A tryptophan on a helix of EpsQ, a protein from Bacillota, marked one end of the site for this nanobody. From there the surface ran across a pair of strands to a helix bearing isoleucines.

Target sequence: MIKKICAGIVTYNPDILRLKKNISNIANQVKTIIIFDNGSENINNIIELISCYSNVYILNNPENKGIAYALNKIFEWGKKNNFEWVLTLDQDSVAPLNLIKYLSEFISEKNAIVAPNILYKDNEQYKEIHDHDYEYVSWAITSASLTQLKAWEEIGGFDEYLFIDKVDYDFCVRLRCKGYFLVRTYKVTLDHELGNLNCIRLFGKTIYVTHHSPQRKYYMVRNSIYLKKKLGSGTPARDVIKLIAKTLLFEKKKMLNFSFIYRGIVDGAKS

Starting nanobody: QVQLVESGGGLVQPGRSLRLSCAASGYDISRITMAWYRQAPGKQRELVASIDIDDDTEYADSVKGRFTISRDNGKNTVYLQMNSLKPEDTAVYYCNVLTAKYWGQGTQVTVSS

Folding the sequences together gives this model.
């Protein structure tokens, strides 16, 4: 079982202490850990870190080619080395102990992804009581998710045009279109940080505001338009309007952000 | 204490061959992509060749078919075999991990009549 599972971590300028804790929690749960470094400036610190582990290897690229490219390189390596499942981890989350034990309960031909419960620690403390130990879901983030390599190969992998943003959404939609199931288990929980998240109270409701770089906004717009054409799903007009409104209300460099949004619209329409 | 020491450079005539060596200490080169770079006077450093953890190689267009990167994991050493050398191959050659930010002294290769 553990011999057929590898883990993949995509890195770009990671916090070394957090990366070390993540690796230390996972190194004995999988046969091999592959780090795909997407062009980090602190690559030498990553190299020094892995010297403490006999089963950690680095693939790297001179420049950041986005998350979809990096994930595909990890899965291609896993296929070449006869693995059947890939545990994907982002650099900012620390995998729980016994993660693979609980995810492995749902390993089957029909399940393309087995994901843990997610606790967003940047929000208010939230404990959720569930009536059941698992559920079938329509999508899951790639952090701490166990993905069937055969399913990844059957749908042609992650769409590298996306670069970043909506990569997991597109992947999950295409898996479900092939008849695969996606499972979330509540027996194990990942503590996950949302980065630039803020909270605003409006009309008795809590509204979460995520701040994105101008470049991230470009991809958010471009990809939403592109995926509407590719998958026939999504709400690009709504997504763009929400992003424009958030930029007007919360961004200091409004003109810079709007220029990237505009370029996203143009490039998304051309794709 | 991670160290990479390049050697094997020198002065050679056009059309001749050189083999560069890069001895590593303090970490295991079999677990990361290793690369050779070069920097000619007045020019930016460029990637020449790389070899990944599966021994898959990539080369700059200017050296394809002439240069070969390899490694000996038992000696923890990376090599660059340079055949059919041309004057434009004159540069300081550096061994490093791919995307490194800090560089050693390198080894000088001069191709001249």
């Amino acid at each position: 079982m553990i011999k057929k599972i590898c883990a993949g971590i995509v890195t770009y300028n990671p916090d070394i202490l957090r990366l070390k804790k993540n690796i230390s929690n996972i190194a004995n749960q999988v046969k091999t850990i592959i780090i795909f470094d997407n062009g980090s400036e602190n690559i030498n610190n990553i190299i020094e870190l892995i010297s403490c582990y006999s089963n950690v290897y680095i693939l790297n690229n001179p420049e950041n080619k986005g998350i979809a490219y990096a994930l595909n390189k990890i899965f291609e390596w896993g296929k070449k080395n006869n693995f059947e499942w890939v545990l994907t981890l982002d650099q900012d989350s620390v995998a729980p102990l016994n993660l693979i034990k609980y995810l492995s309960e749902f390993i089957s031909e029909k399940n393309a992804i087995v994901a843990p419960n997610i606790l967003y620690k940047d929000n208010e403390q939230y404990k959720e009581i569930h009536d059941h130990d698992y559920e079938y879901v329509s999508w899951a983030i790639t952090s701490a998710s166990l993905t069937q390599l055969k399913a990844w190969e059957e749908i042609g992998g992650f769409d590298e045009y996306l670069f970043i943003d909506k990569v997991d959404y597109d992947f999950c939609v295409r898996l479900r279109c092939k008849g695969y199931f996606l499972v979330r288990t509540y027996k194990v929980t990942l503590d996950h940080e949302l980065g630039n998240l803020n909270c605003i109270r409006l009309f008795g409701k809590t509204i979460y505001v995520t701040h994105h770089s101008p470049q991230r906004k470009y991809y958010m717009v471009r990809n939403s338009i592109y995926l509407k054409k590719k998958l026939g799903s999504g709400t690009p007009a709504r997504d763009v309007i929400k992003l424009i409104a958030k930029t007007l209300l919360f961004e200091k460099k409004k003109m810079l952000n709007f220029s990237f949004i505009y370029r996203g619209i143009v490039d998304g329409a051309k794709s | 204490q991670v160290q990479l020491v390049e050697s094997g450079g020198g002065l050679v005539q056009p059309g001749r061959s050189l083999r560069l060596s890069c001895a590593a200490s303090g970490y295991d080169i079999s677990r990361i992509t290793m690369a050779w770079y070069r920097q000619a006077p007045g020019k930016q450093r460029e990637l020449v060749a790389s070899i990944d953890i599966d021994d898959d190689t990539e080369y700059a267009d200017s050296v394809k078919g002439r240069f070969t990167i390899s490694r000996d994991n038992g000696k923890n050493t990376v090599y660059l075999q340079m055949n059919s050398l041309k004057p434009e191959d004159t540069a300081v050659y550096y061994c490093n991990v791919l995307t490194a930010k800090y560089w050693g002294q390198g080894t000088q290769v001069t191709v001249s009549s």

Nothing was assayed: all structures and effects on binding were a model's predictions. Each design edited the template, the best nanobody so far. Edited residues are the binder's, their partners are the target's, and numbering is sequential rather than by an antibody scheme.

## Design 1

Ile32Thr, Asp54Gly, Leu98Phe and Tyr102Lys came first. Ile32 had touched target Ile47 and Ile58; Asp54, Trp77 and Lys80; Leu98, Asn60 through Pro62; and Tyr102, faintly, Asn44.

Predicted binding was about unchanged, so the template stayed. Thr32 lost Ile47 and Gly54 lost the salt bridge, perhaps offset by new backbone hydrogen bonds to Asn60 and Asn44.

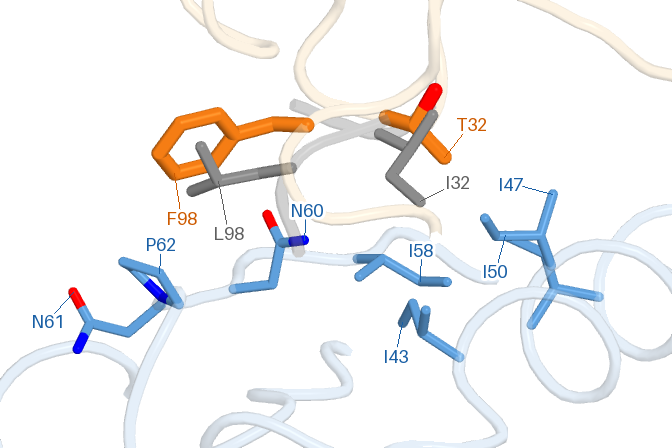
Leu98Phe and Ile32Thr near target Ile47, Ile58 and Asn60, with old side chains gray, new ones orange and the target blue. In every panel, a dashed line is a polar contact in that particular model; the text follows the consensus of the predictions, so the two can differ.

## Design 2

Tyr27Gln, Ser30Asp, Thr33Leu and Tyr102Asp followed. Tyr27 had rested against target Ile47 and Thr33 had hydrogen-bonded to Asn60, while Ser30 and Tyr102 grazed Tyr57 and Asn44.

This design ranked far worse. It could not be docked reliably, leaving no contacts to explain why.

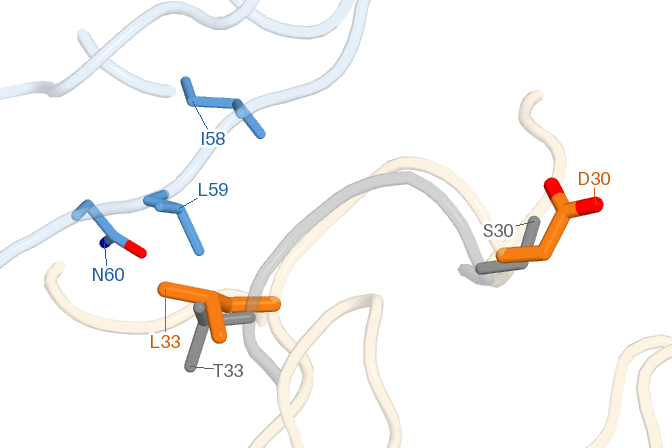
Thr33Leu and Ser30Asp with target Ile58, Leu59 and Asn60.

## Design 3

Next came Arg31Lys, Ile32Val, Ala100Ser and Tyr102Glu. Arg31 had hydrogen-bonded to the target backbone at Ile50, Tyr53, Val56 and Ile58. Ile32 lay against Ile47 and Ile58; Ala100 and Tyr102 skimmed Ile43 and Asn44.

The result was expected to be a stronger binder and became the template. Lys31 reached the backbone of Tyr53, Ser54 and Val56, Val32 kept both isoleucines, and Ser100 and Glu102 hydrogen-bonded to Asn44. Those polar additions may have helped, though no edit was isolated.

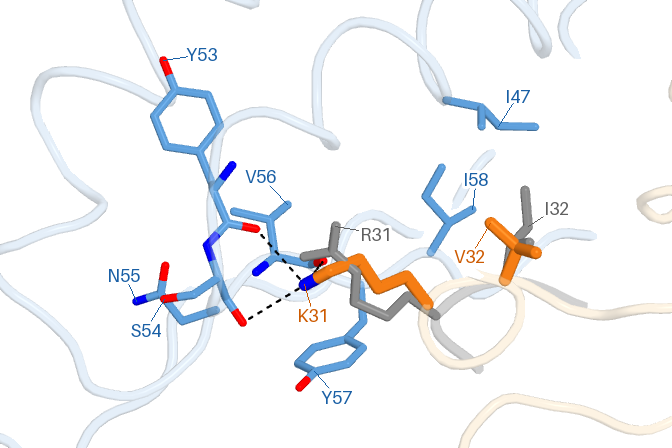
Arg31Lys and Ile32Val beside target Ile47 and Tyr53 through Ile58.

## Design 4

Val32Pro, Asp54His, Thr99Ala and Glu102Asn altered the residues meeting, respectively, the target's two isoleucines, Trp77 and Lys80, Pro62, and Asn44.

Predicted binding was weaker. His54 hydrogen-bonded to Trp77 and Asn81 but formed no salt bridge, Pro32 lost Ile58, and Asn102 hardly reached Asn44. Any of these losses could have contributed.

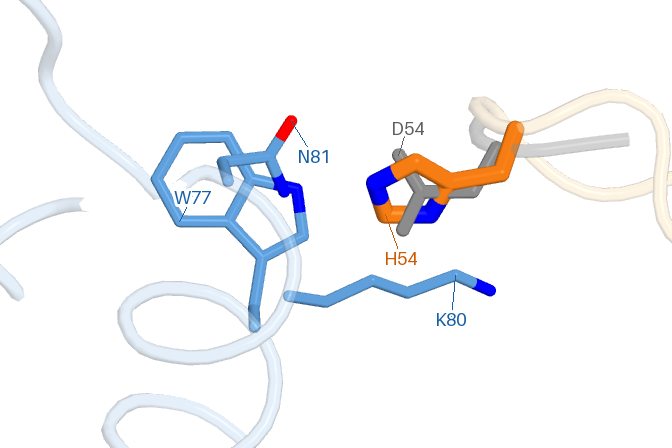
Asp54His with target Trp77, Lys80 and Asn81.

## Design 5

Lys31Thr, Thr33Ile, Asp54Ser and Ser100Gly replaced hydrogen-bonding partners of the target's backbone around Tyr53, and of Asn60, Trp77 and Asn44.

Together they were predicted to be severely damaging, and no trustworthy complex emerged. Stripping so many polar anchors at once was a plausible cause.

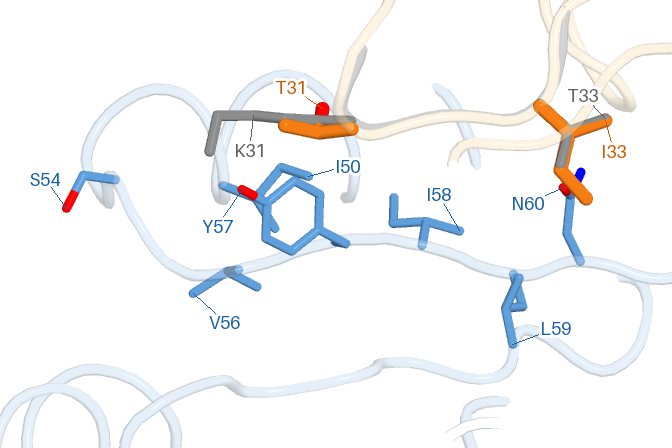
Lys31Thr and Thr33Ile laid onto the earlier pose, near target Val56, Tyr57 and Asn60.

## Design 6

This design combined Val32Leu, Leu98Phe, Lys101Asn and Glu102Tyr. Val32 had touched target Ile47 and Ile58, Leu98 and Glu102 had bonded to Asn60 and Asn44, and Lys101 had brushed Glu41.

The set was predicted to be tolerated, without displacing the template. Leu32 kept both isoleucines and Phe98 kept the Asn60 bond, which, coming from the backbone, probably allowed different side chains.

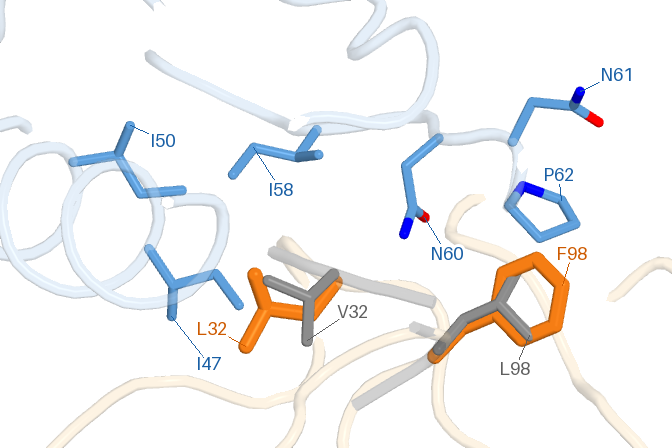
Val32Leu and Leu98Phe near target Ile47, Ile58, Asn60 and Pro62.

## Design 7

Val32Ile, alone, restored the starting residue where valine had sat against target Ile47 and Ile58.

It ranked better and was carried forward. Ile32 held both contacts and added Ile43, so its extra carbon likely filled this hydrophobic patch more fully.

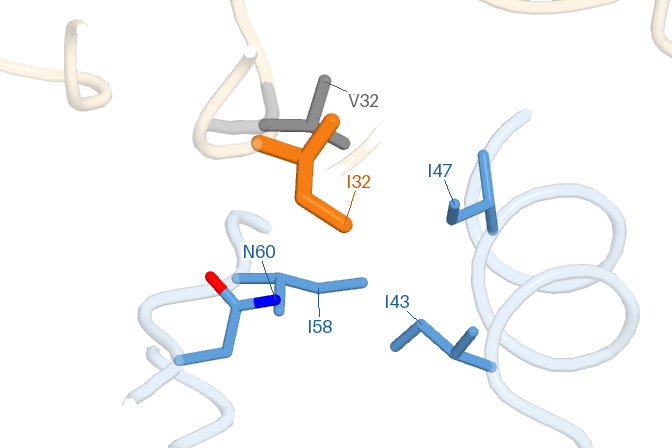
Val32Ile among target Ile43, Ile47 and Ile58.

## Design 8

Lys31Tyr, Thr33Arg, Ile53Tyr and Ser100Leu all added bulk. Lys31 had bonded to the target backbone, Thr33 had lain near Asn60 and Ser100 near Asn44, and Ile53 had nestled against Tyr57, Leu59 and Trp77.

A far weaker binder was expected, and its placement was uncertain. Crowding against the strands was one possible reason.

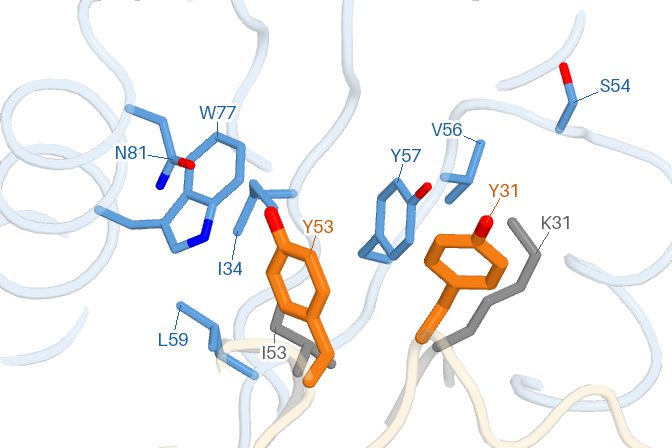
Lys31Tyr and Ile53Tyr laid onto the earlier pose, near target Tyr57, Leu59 and Trp77.

## Design 9

The edits were Asp54Met, Leu98Tyr, Thr99Leu and Glu102Tyr. Asp54 had hydrogen-bonded to target Trp77 and paired with Lys80. Leu98 and Thr99 had bonded to Asn60, and Glu102 to Asn44.

Predicted binding was far stronger, making this the template. Met54 lay across Leu59, Trp77 and Lys80, its backbone bonding to that lysine. Tyr98 kept the Asn60 bond, Leu99 covered Asn61 and Pro62, and Tyr102 hydrogen-bonded to Glu48. Burying more nonpolar surface probably outweighed the lost salt bridge, though the credit belonged to the group.

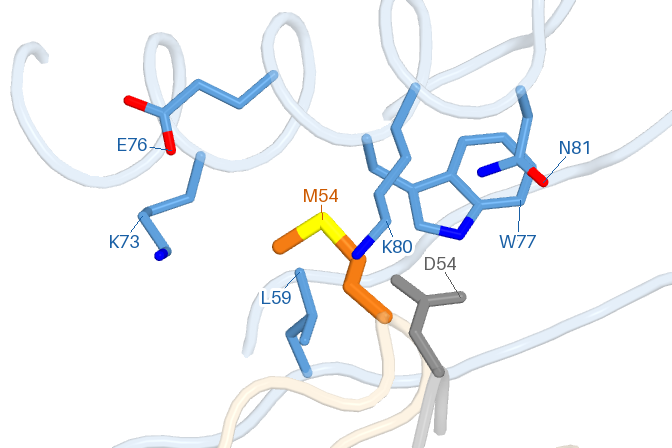
Asp54Met with target Leu59, Trp77 and Lys80.

## Design 10

Ser30Thr and Thr33Asn changed light contacts with the target strands. Alongside them, Leu99Arg replaced the cover on Asn61 and Pro62, and Lys101Leu replaced a partner of Asn44 and Glu48.

The design ranked worse. Arg99 gained a salt bridge to Asp37 and several hydrogen bonds, but both links to Glu48 vanished, as did binder Asp56's bridge to Lys80. The cost of burying arginine may have cancelled its gains.

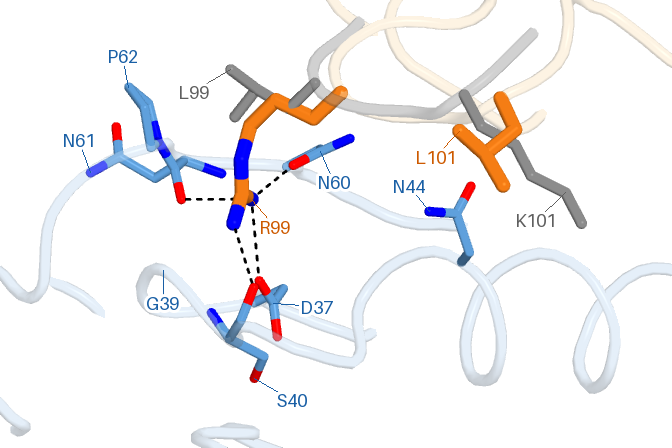
Leu99Arg and Lys101Leu with target Asp37, Asn44, Asn61 and Pro62.

## Design 11

Met54Asp, Leu99Gly, Ser100Leu and Lys101Glu came together. Met54 had covered target Leu59, Trp77 and Lys80, and Leu99 Asn61 and Pro62. Ser100 had grazed Asn44 and Ile47, while Lys101 paired with Glu48.

Predicted binding was much weaker. Asp54 regained its salt bridge and Leu100 found Ile43, but Gly99 scarcely met Pro62 and Glu101 had no lasting contact. Lost packing and repulsion from Glu48 were both likely.

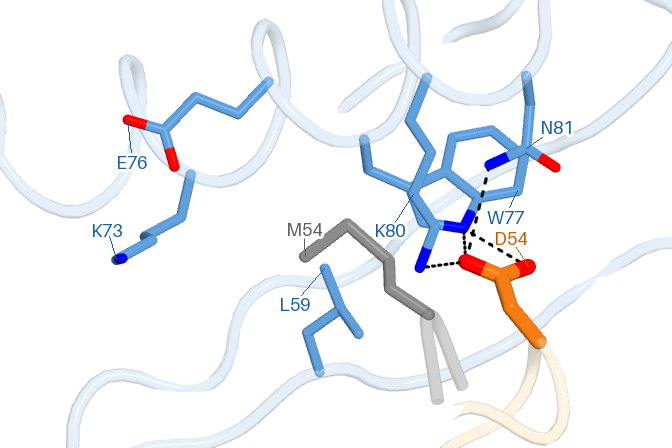
Met54Asp beside target Leu59, Trp77 and Lys80.

## Design 12

Tyr27Val, Ser30Ala, Ser100Thr and Lys101Ile were next. Tyr27 had touched target Ile47 and Ser51, the serines had been peripheral, and Lys101 had held Asn44 and Glu48.

The design ranked about level, and the template remained. Val27 lost contact, Thr100 reached Ile43, and Ile101 kept its backbone bond to Asn44. Apparently neither the tyrosine nor the Glu48 salt bridge was indispensable.

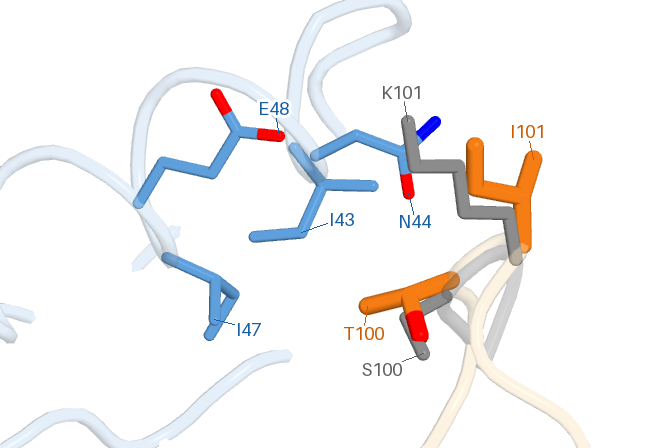
Lys101Ile and Ser100Thr along target Ile43, Asn44, Ile47 and Glu48.

## Design 13

Ser100Glu, by itself, changed a residue only lightly touching target Asn44 and Ile47.

It was predicted to be highly damaging. Glu100 gained nothing, while binder Lys101 lost Asn44 and binder Asp56 lost its bridge to Lys80. A longer, negative side chain near the helix carrying Glu48 may have pushed the loop away.

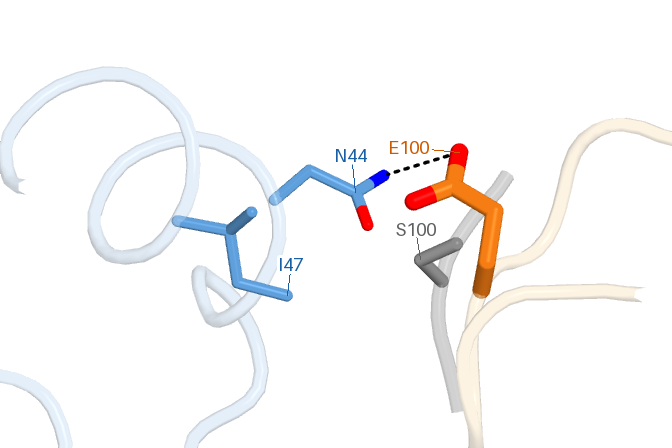
Ser100Glu near target Asn44 and Ile47.

## Design 14

Tyr98Leu, Leu99Gly, Ser100Leu and Lys101Glu rewrote the CDR3 stretch that had met target Asn60 through Pro62, Asn44 and Glu48.

This was expected to be a far weaker binder. Leu98 kept the Asn60 bond, but Gly99 left Pro62 and both Glu48 links disappeared. With Met54 still present, the result suggested that the CDR3 edits shared with design 11 were harmful even without Met54Asp.

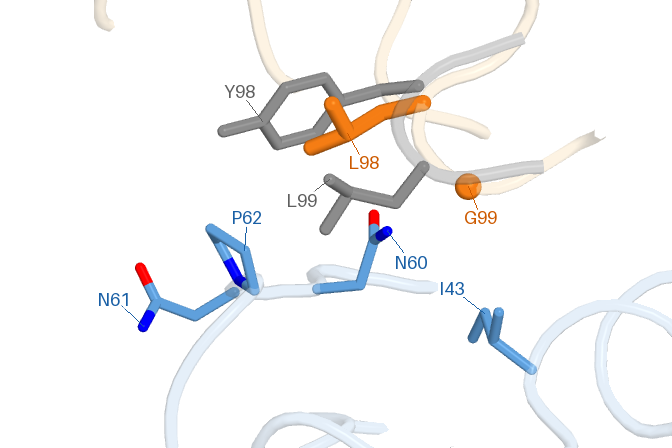
Tyr98Leu and Leu99Gly near target Asn60, Asn61 and Pro62.

## Design 15

Ser30Asp, Val97Asp, Leu99Phe and Tyr102Trp changed residues that had met target Tyr57 (faintly), Ile47, Asn61 and Pro62, and Glu48, respectively.

The design ranked far worse, with no dependable binding orientation. A charge against hydrophobic Ile47 was one suspect, and the larger rings another.

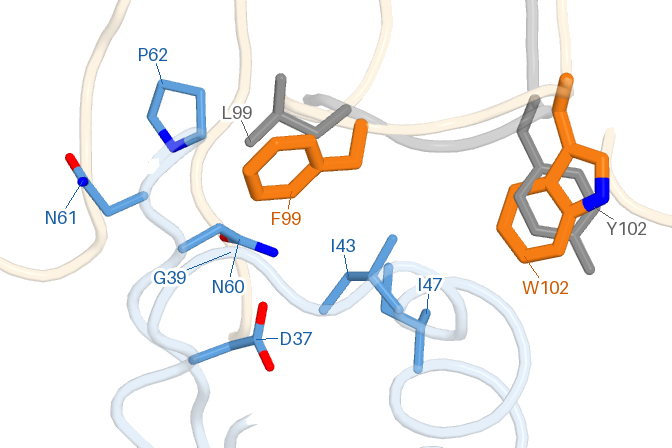
Leu99Phe and Tyr102Trp with target Ile47, Asn61 and Pro62.

## Design 16

Tyr27Trp enlarged a ring that had leaned on target Ile47 and Ser51 and hydrogen-bonded to Ile47's backbone.

It was predicted to be tolerated, and the template stood. Trp27 kept only its packing against Ile47, suggesting that the hydrogen bond mattered little.

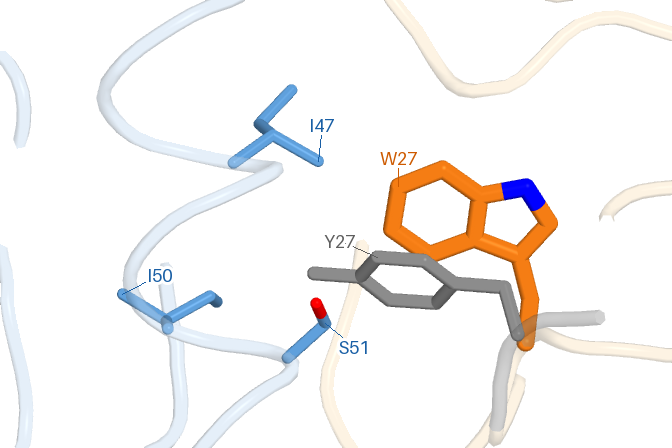
Tyr27Trp beside target Ile47, Ile50 and Ser51.

## What the predictions favored

Design 9 was the best overall and ranked far better than the start, carrying Arg31Lys, Asp54Met, Leu98Tyr, Thr99Leu and Ala100Ser.

Final nanobody: QVQLVESGGGLVQPGRSLRLSCAASGYDISKITMAWYRQAPGKQRELVASIDIMDDTEYADSVKGRFTISRDNGKNTVYLQMNSLKPEDTAVYYCNVYLSKYWGQGTQVTVSS

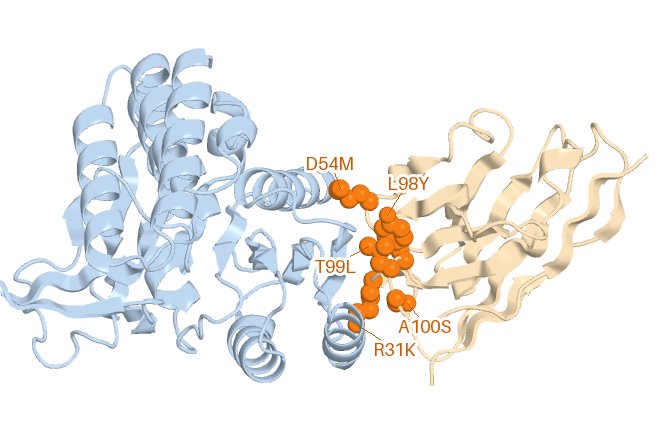
The final complex, target pale blue and binder pale orange, with side chains changed from the start as orange spheres.

The predictions favored hydrophobic side chains at binder positions 53 and 54 against target Leu59 and Trp77, isoleucine over valine at 32 near Ile58, valine at 97 against Ile47, and leucine at 99 over Pro62. Polar support came from a long, positive residue at 31 reaching the target backbone, backbone bonds from 98 and 101 to Asn60 and Asn44, and Tyr102 meeting Glu48. Positions 27 and 98 were forgiving.

The clearest thing to avoid was glutamate at 100. On the weaker evidence of combined edits, the predictions also disfavored acids at 30, 97 and 101, glycine at 99, and replacing Thr33.